The target is corrinoid adenosyltransferase from Veillonellaceae.

Target sequence: MNAKVYTKTGDKGSTSLYTGERLSKASLRVEAYGTIDELQAVLGVARAFSEHDDIQQVIYGIQKELWQLMADVASLGQEPTITDAHIENLEKIIDSYDAKMEPLTKFIVPGDKKSSALLHQCRTVTRRAERALLRAAESGEAIHEVNIRYLNRLSDCCYMLARAEFEL

Starting minibinder sequence: GLEEYKKRELAKLDKAEANGAEFLQEAIPFFEKWIKEAKERGDKEAAEMLEYNLYLQIRNHAAFVALINALREEVRAL

Modelled complex:
């Protein structure tokens, strides 16, 4: 086991884990973190099960962008590292896969392939993360608007990747 | 046959584990840099949130390895 599930010193006796809990279960930013973390985990499993090298590489890039997103959400006083260029790249990915696929004309039940099913879960978790950030912004936190727009487009990208994993 | 299938599936799981380890190895310095910078500017709240994010990456990796090991046992049992 290369990494421990927890540290016994608890970060040198510090309250880092407890501090996260003391930032409040009701904290809207903390709730958004938990949802983005859930998305990261499901993307990782989707990548492991993907049967397409190109889709695996796209997922990996998105997973690294989620680190940037988490840092942006943690550091509201700093300029965001997620930019319009990241959103445009998601759109290019969507368009590229859309061009490779026929219009959907059959009844297809989500879940017929593991990675496609996981990518549909990523789609819905992404939408929940977007709403959590939106709620944080509505409560008066200085959430970067570009972070919310990134999540909005990412859910579309997850949908397209789920289709591509199944159909291609 | 069956032995060839098991060999291929175990190889895929080995690759997935290696890829997951690489992801964690890249995540650690990313978050450590952000944590250090937050502490240097005195942003205690950001530093604590970033430390929690790093902890989550470590836990996600441990859970992923556990999943991979469970899948190995299923393949070996075929």

All structures and binding changes described here are computed predictions, not measurements.

## Mutant 1: positions 22 and 60

The binder takes two replacements, Glu22 to Gln and Asn60 to Asp. Glu22, on helix 1, grazes target Tyr60, while Asn60, on helix 2, hydrogen-bonds to target Asp37. The predicted outcome for target engagement is an improvement, and this mutant becomes the running best.

Gln22 has no lasting contact, and Asp60 sits near the like-charged Asp37, so neither readily explains the gain. Elsewhere, binder Phe31 gains packing against target Met70, and binder Phe64 against target Val45.

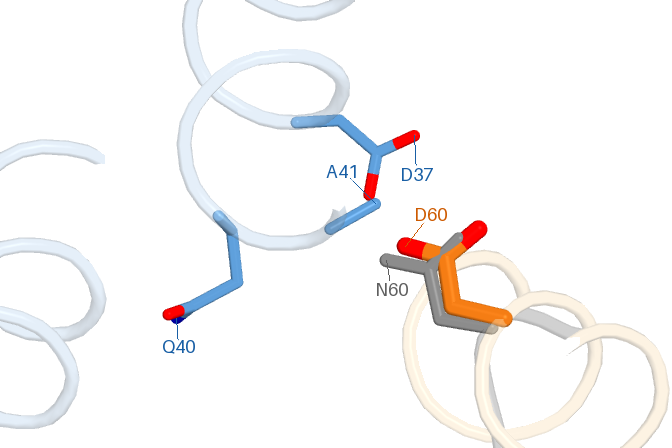
Asn60 to Asp, with the old side chain gray, the new one orange, and target Asp37, Gln40 and Ala41 blue. The close-ups each come from a single predicted structure, whose polar contacts are dashed; some don't hold up in repeat predictions, and the text doesn't count them.

## Mutant 2: positions 23 and 31

Phe23 to Trp and Phe31 to Trp enlarge two binder rings. Phe23 lies against target Gln40, Tyr60, Gln63 and Trp67, and Phe31 against Trp67 and Met70. The pair makes for a worse predicted binder and is dropped.

Trp23 adds target Lys64, but Trp31 loses Met70, and some packing at target Val45 and Ala48 disappears. Either larger ring may shift how the helices sit.

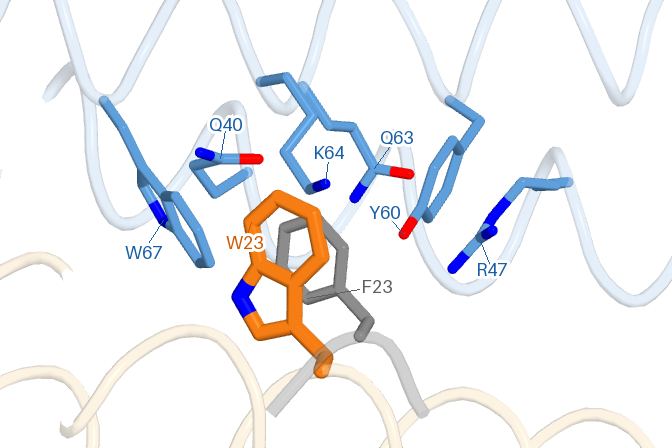
Phe23 to Trp, with target Gln40, Tyr60, Gln63, Lys64 and Trp67.

## Mutant 3: position 49

Met49 to Leu changes a binder residue resting on target Arg29, Tyr33 and Ala74. The modelled interface becomes neither stronger nor weaker, so Met49 stays. Leucine reaches only Ala74, suggesting that methionine's longer reach adds little.

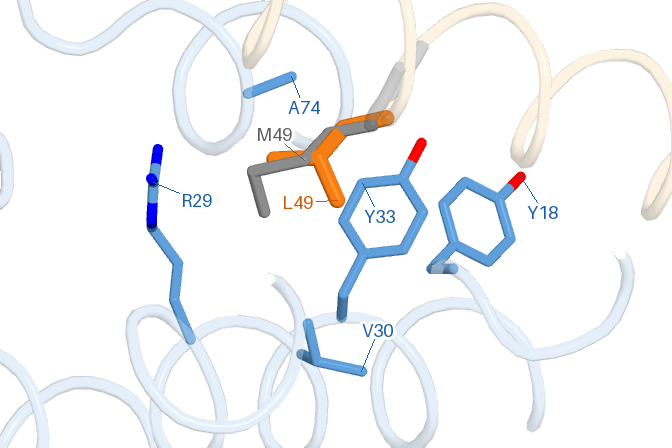
Met49 to Leu, with target Arg29, Tyr33 and Ala74.

## Mutant 4: positions 31 and 46

Phe31 to Met comes with Ala46 to Leu. Binder Phe31 contacts target Trp67 and Met70, while Ala46 brushes target Ala74 and Ser75. The computed outcome is a large loss, and neither is kept.

The mutant cannot be placed reliably on the target, so its contacts are unknown. Losing the ring or crowding position 46 could be responsible.

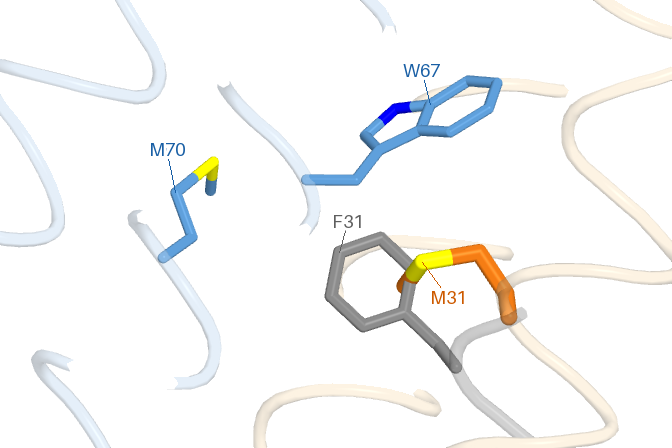
Phe31 to Met, with target Trp67 and Met70.

## Mutant 5: position 71

Leu71 to Ala shortens a binder side chain that leans on target Phe49. This makes for a better predicted binder and a new running best.

Ala71 only skims Phe49, but binder Leu67, a turn away, now packs against it. The smaller residue probably makes room for its neighbor.

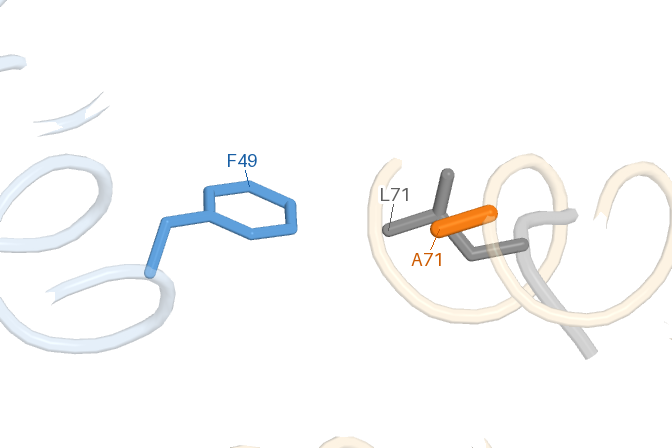
Leu71 to Ala, with target Phe49.

## Mutant 6: position 26

Glu26 to Lys reverses a charge on binder helix 1. The glutamate forms a salt bridge with target Lys64, hydrogen-bonds to Tyr60 and lies against Trp67. The interface is expected to become far weaker, so Glu26 stays.

No dependable bound structure emerges. Repulsion between the new lysine and target Lys64 is a plausible cause.

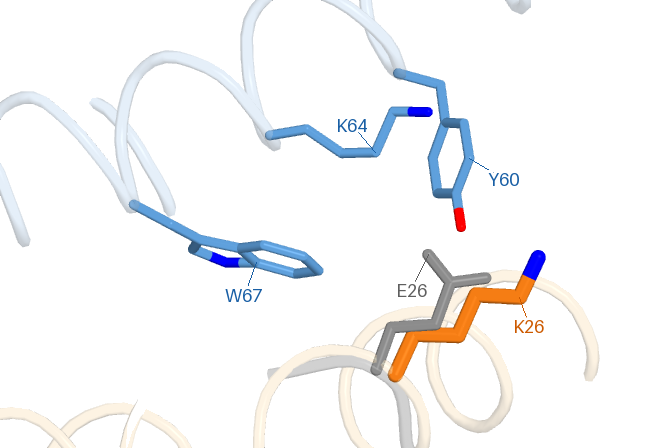
Glu26 to Lys, with target Tyr60, Lys64 and Trp67.

## Mutant 7: position 51

Glu51 to His alters a binder residue with no stable target contact. The predicted outcome is essentially no change, and the running best stands. His51 grazes target Thr7 and binder Trp34 loses contact with target Ser75, apparently to little net effect.

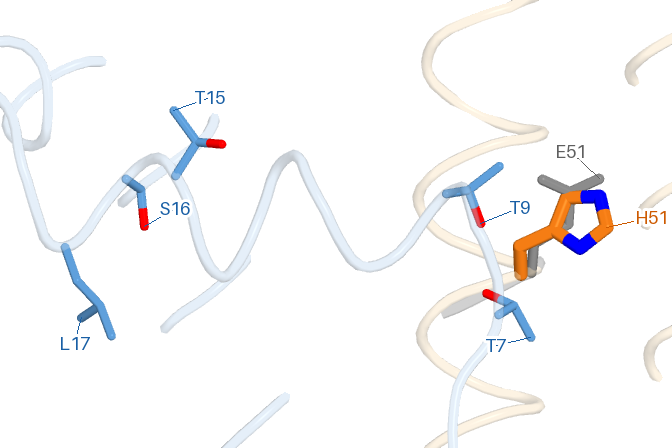
Glu51 to His, with target Thr7, Thr9, Thr15, Ser16 and Leu17.

## Mutant 8: position 57

Gln57 to Asp puts an acid where the binder lightly touches target Asp37, Gln40, Trp67 and Met70. It makes for a worse modelled binder and is discarded.

Asp57 lies close to Asp37, and binder Tyr55 loses its packing on target Tyr6. Charge repulsion is a likely cause, although binder position 60 accommodates the same charge.

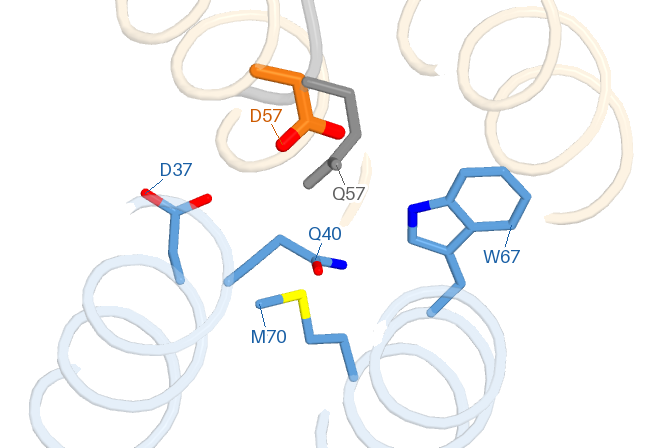
Gln57 to Asp, with target Asp37, Gln40, Trp67 and Met70.

## Mutant 9: position 53

Asn53 to Gly removes a binder side chain that hydrogen-bonds to target Tyr33 and packs against both Tyr33 and Met70. The predicted interface becomes stronger, and Gly53 joins the running best.

Glycine hardly reaches either residue, but binder Tyr52 now rests on Tyr33, and binder Gln57 hydrogen-bonds to target Asp37 and Gln40. Glycine usually destabilizes a helix, yet here the freed space may allow a closer fit.

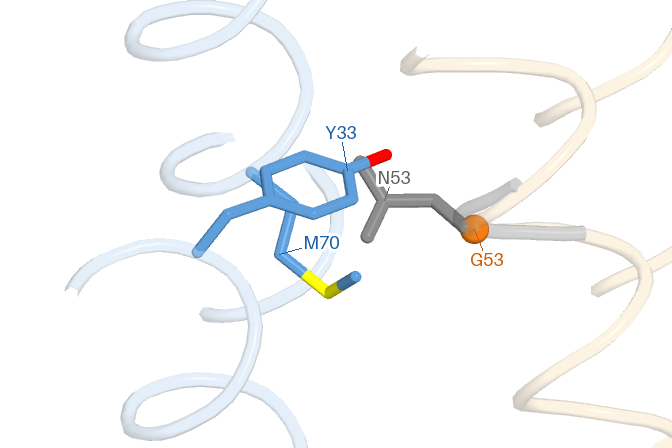
Asn53 to Gly, with target Tyr33 and Met70.

## Mutant 10: position 22

Gln22 to Glu restores the binder's starting residue where glutamine now brushes target Tyr60. The computed outcome is no real change, so Gln22 stays.

Glu22 makes no lasting contact. This indifference suggests that Asp60 supplies the gain in mutant 1, though the surrounding design has since changed.

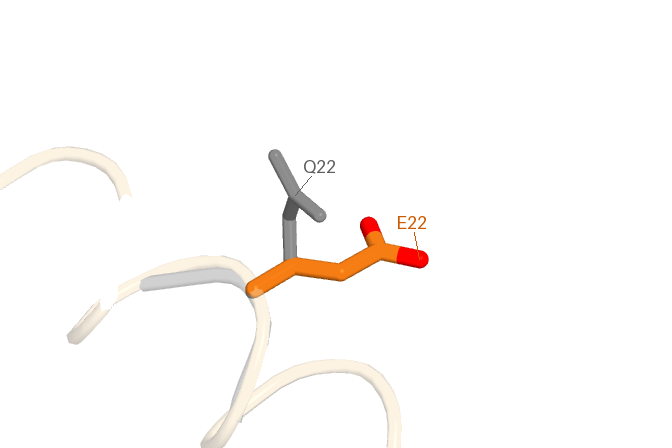
Gln22 to Glu, with the old binder laid onto the new pose and no target residue near enough to draw.

## Mutant 11: positions 31 and 56

Phe31 to Tyr is paired with Leu56 to Lys. Binder Phe31 sits against target Trp67 and Met70, and Leu56 against target Asp37. Together they make for a worse predicted binder, and both are dropped.

Lys56 adds a salt bridge to Asp37, but Tyr31 loses Met70. Binder Tyr52 also leaves target Tyr33, and binder Gln57 loses its hydrogen bonds to target Gln40 and Trp67. These losses may outweigh the salt bridge, but neither replacement can be singled out.

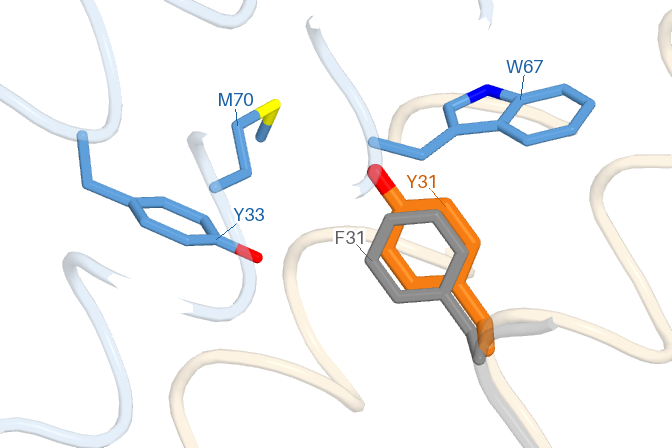
Phe31 to Tyr, with target Tyr33, Trp67 and Met70.

## Mutant 12: positions 26 and 50

Glu26 to Asp accompanies Leu50 to Glu. Binder Glu26 engages target Tyr60, Lys64 and Trp67, while Leu50 covers target Ala71 and Ala74. The modelled interface becomes neither stronger nor weaker, and the running best stands.

Asp26 loses the Lys64 salt bridge but keeps its other contacts. Glu50 retains the packing and hydrogen-bonds to target Tyr33 and the Ala71 backbone, while binder Ala46 settles against target Ser75. Gains may offset the loss, or both replacements may be neutral.

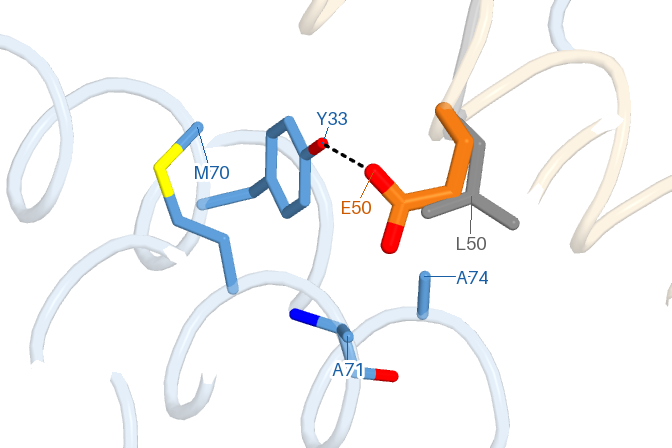
Leu50 to Glu, with the old binder laid onto the new pose beside target Tyr33, Met70, Ala71 and Ala74.

## Mutant 13: positions 50 and 52

The binder replacements are Leu50 to Thr and Tyr52 to Trp. Leu50 contacts target Ala71 and Ala74, and Tyr52 contacts target Tyr33. The expected outcome for engagement is about the same, and neither is kept.

Thr50 only skims Tyr33 and Ala74, whereas Trp52 spreads across target Val30, Tyr33 and Gly34. Binder Gln57 loses its bond to target Trp67. The broader ring may compensate for the lost contacts.

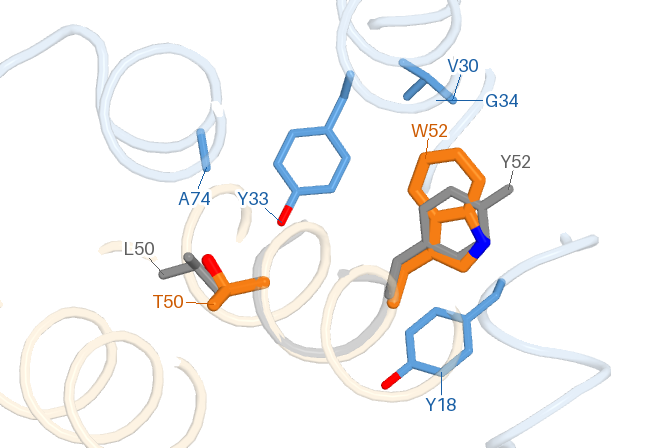
Tyr52 to Trp and Leu50 to Thr, with the old binder laid onto the new pose beside target Val30, Tyr33, Gly34 and Ala74.

## Mutant 14: position 57

Gln57 to Ile removes a binder amide that now hydrogen-bonds to target Asp37, Gln40 and Trp67. It makes for a predicted binder of similar strength, so Gln57 stays.

Isoleucine merely grazes those residues. The hydrogen bonds may bring little net benefit, since burying polar groups costs them their bonds to water.

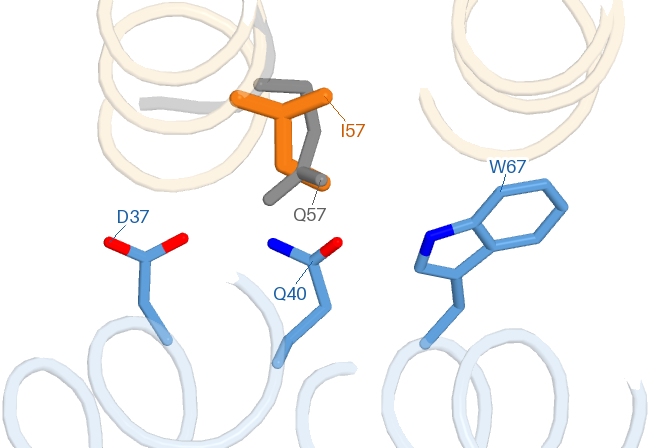
Gln57 to Ile, with the old binder laid onto the new pose beside target Asp37, Gln40 and Trp67.

## Mutant 15: position 60

Asp60 to Leu replaces the binder acid near target Asp37, which now also hydrogen-bonds to target Gln40 and rests on Ala41. The computed interface becomes weaker, so Asp60 stays.

Leu60 packs against Gln40 and Ala41, and binder Met49 gains target Leu23. However, binder Gln57 loses its bonds to Asp37 and Gln40, and binder Arg41 its bond to target Ser75. This polar patch seems to suit aspartate despite the neighboring charge.

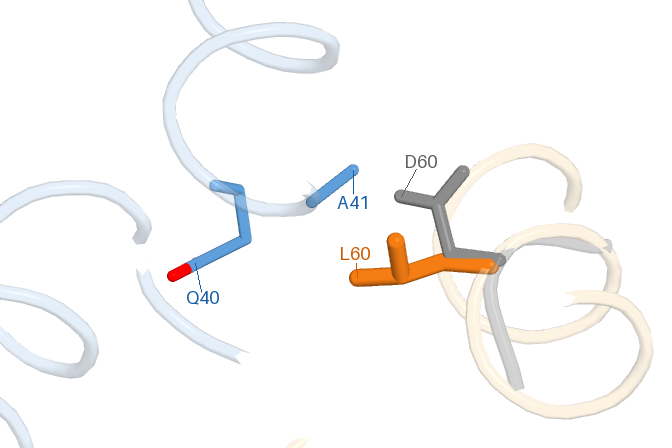
Asp60 to Leu, with the old binder laid onto the new pose beside target Gln40 and Ala41.

## Mutant 16: positions 57 and 68

Gln57 to Ile returns alongside Ile68 to Gln. Binder Gln57 bonds to target Asp37, Gln40 and Trp67, while Ile68 brushes target Ala48. The predicted outcome is a loss, and both are dropped.

Each new residue touches the same partners only lightly. Because Ile57 alone is neutral, Gln68 or the combination is probably responsible, though the contacts do not show why.

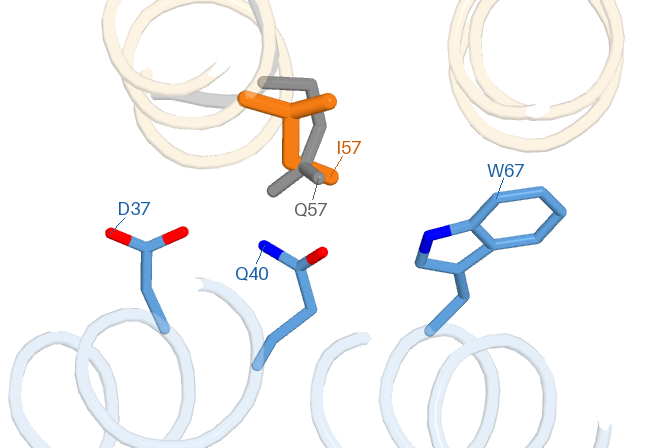
Gln57 to Ile, with the old binder laid onto the new pose beside target Asp37, Gln40 and Trp67.

## What the predictions favor

The overall best is mutant 9, which carries Glu22 to Gln, Asn53 to Gly, Asn60 to Asp and Leu71 to Ala. It is predicted to bind far better than the start, with a confidently modelled interface.

Final sequence: GLEEYKKRELAKLDKAEANGAQFLQEAIPFFEKWIKEAKERGDKEAAEMLEYGLYLQIRDHAAFVALINAAREEVRAL

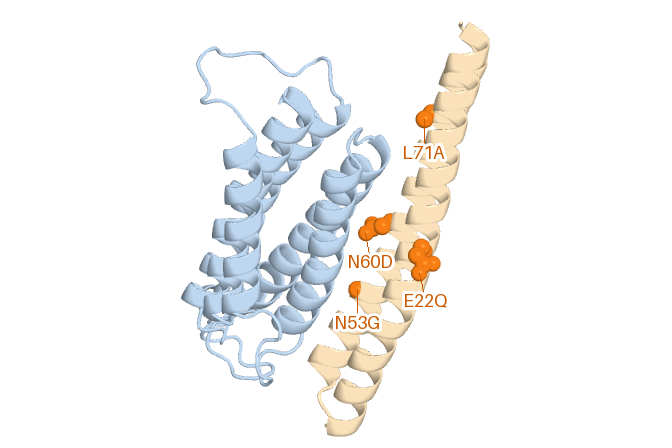
The final complex, with the target pale blue, the binder pale orange, and side chains that differ from the start as orange spheres.

On binder helix 1, the predictions favor a nonpolar face of Phe23, Ala27, Phe30 and Phe31 around target Trp67, extended by Trp34 over target Ala71. They also favor an acid at position 26, beside target Tyr60 and Lys64.

On helix 2, they favor small residues at 53 and 71, which seem to let neighbors reach the target, and aspartate at 60, near target Gln40. Binder Phe64 and Leu67 cover the nonpolar patch of target Val45, Ala48 and Phe49. Binder positions 22, 49 and 51 tolerate the replacements tried, as do 50 and 52 within pairs, and 57 accepts glutamine or isoleucine.

The predictions disfavor lysine at 26, aspartate at 57, leucine at 60 and probably glutamine at 68. Every mutant replacing Phe31 also fares worse, so keeping it is prudent, although none changes that residue alone.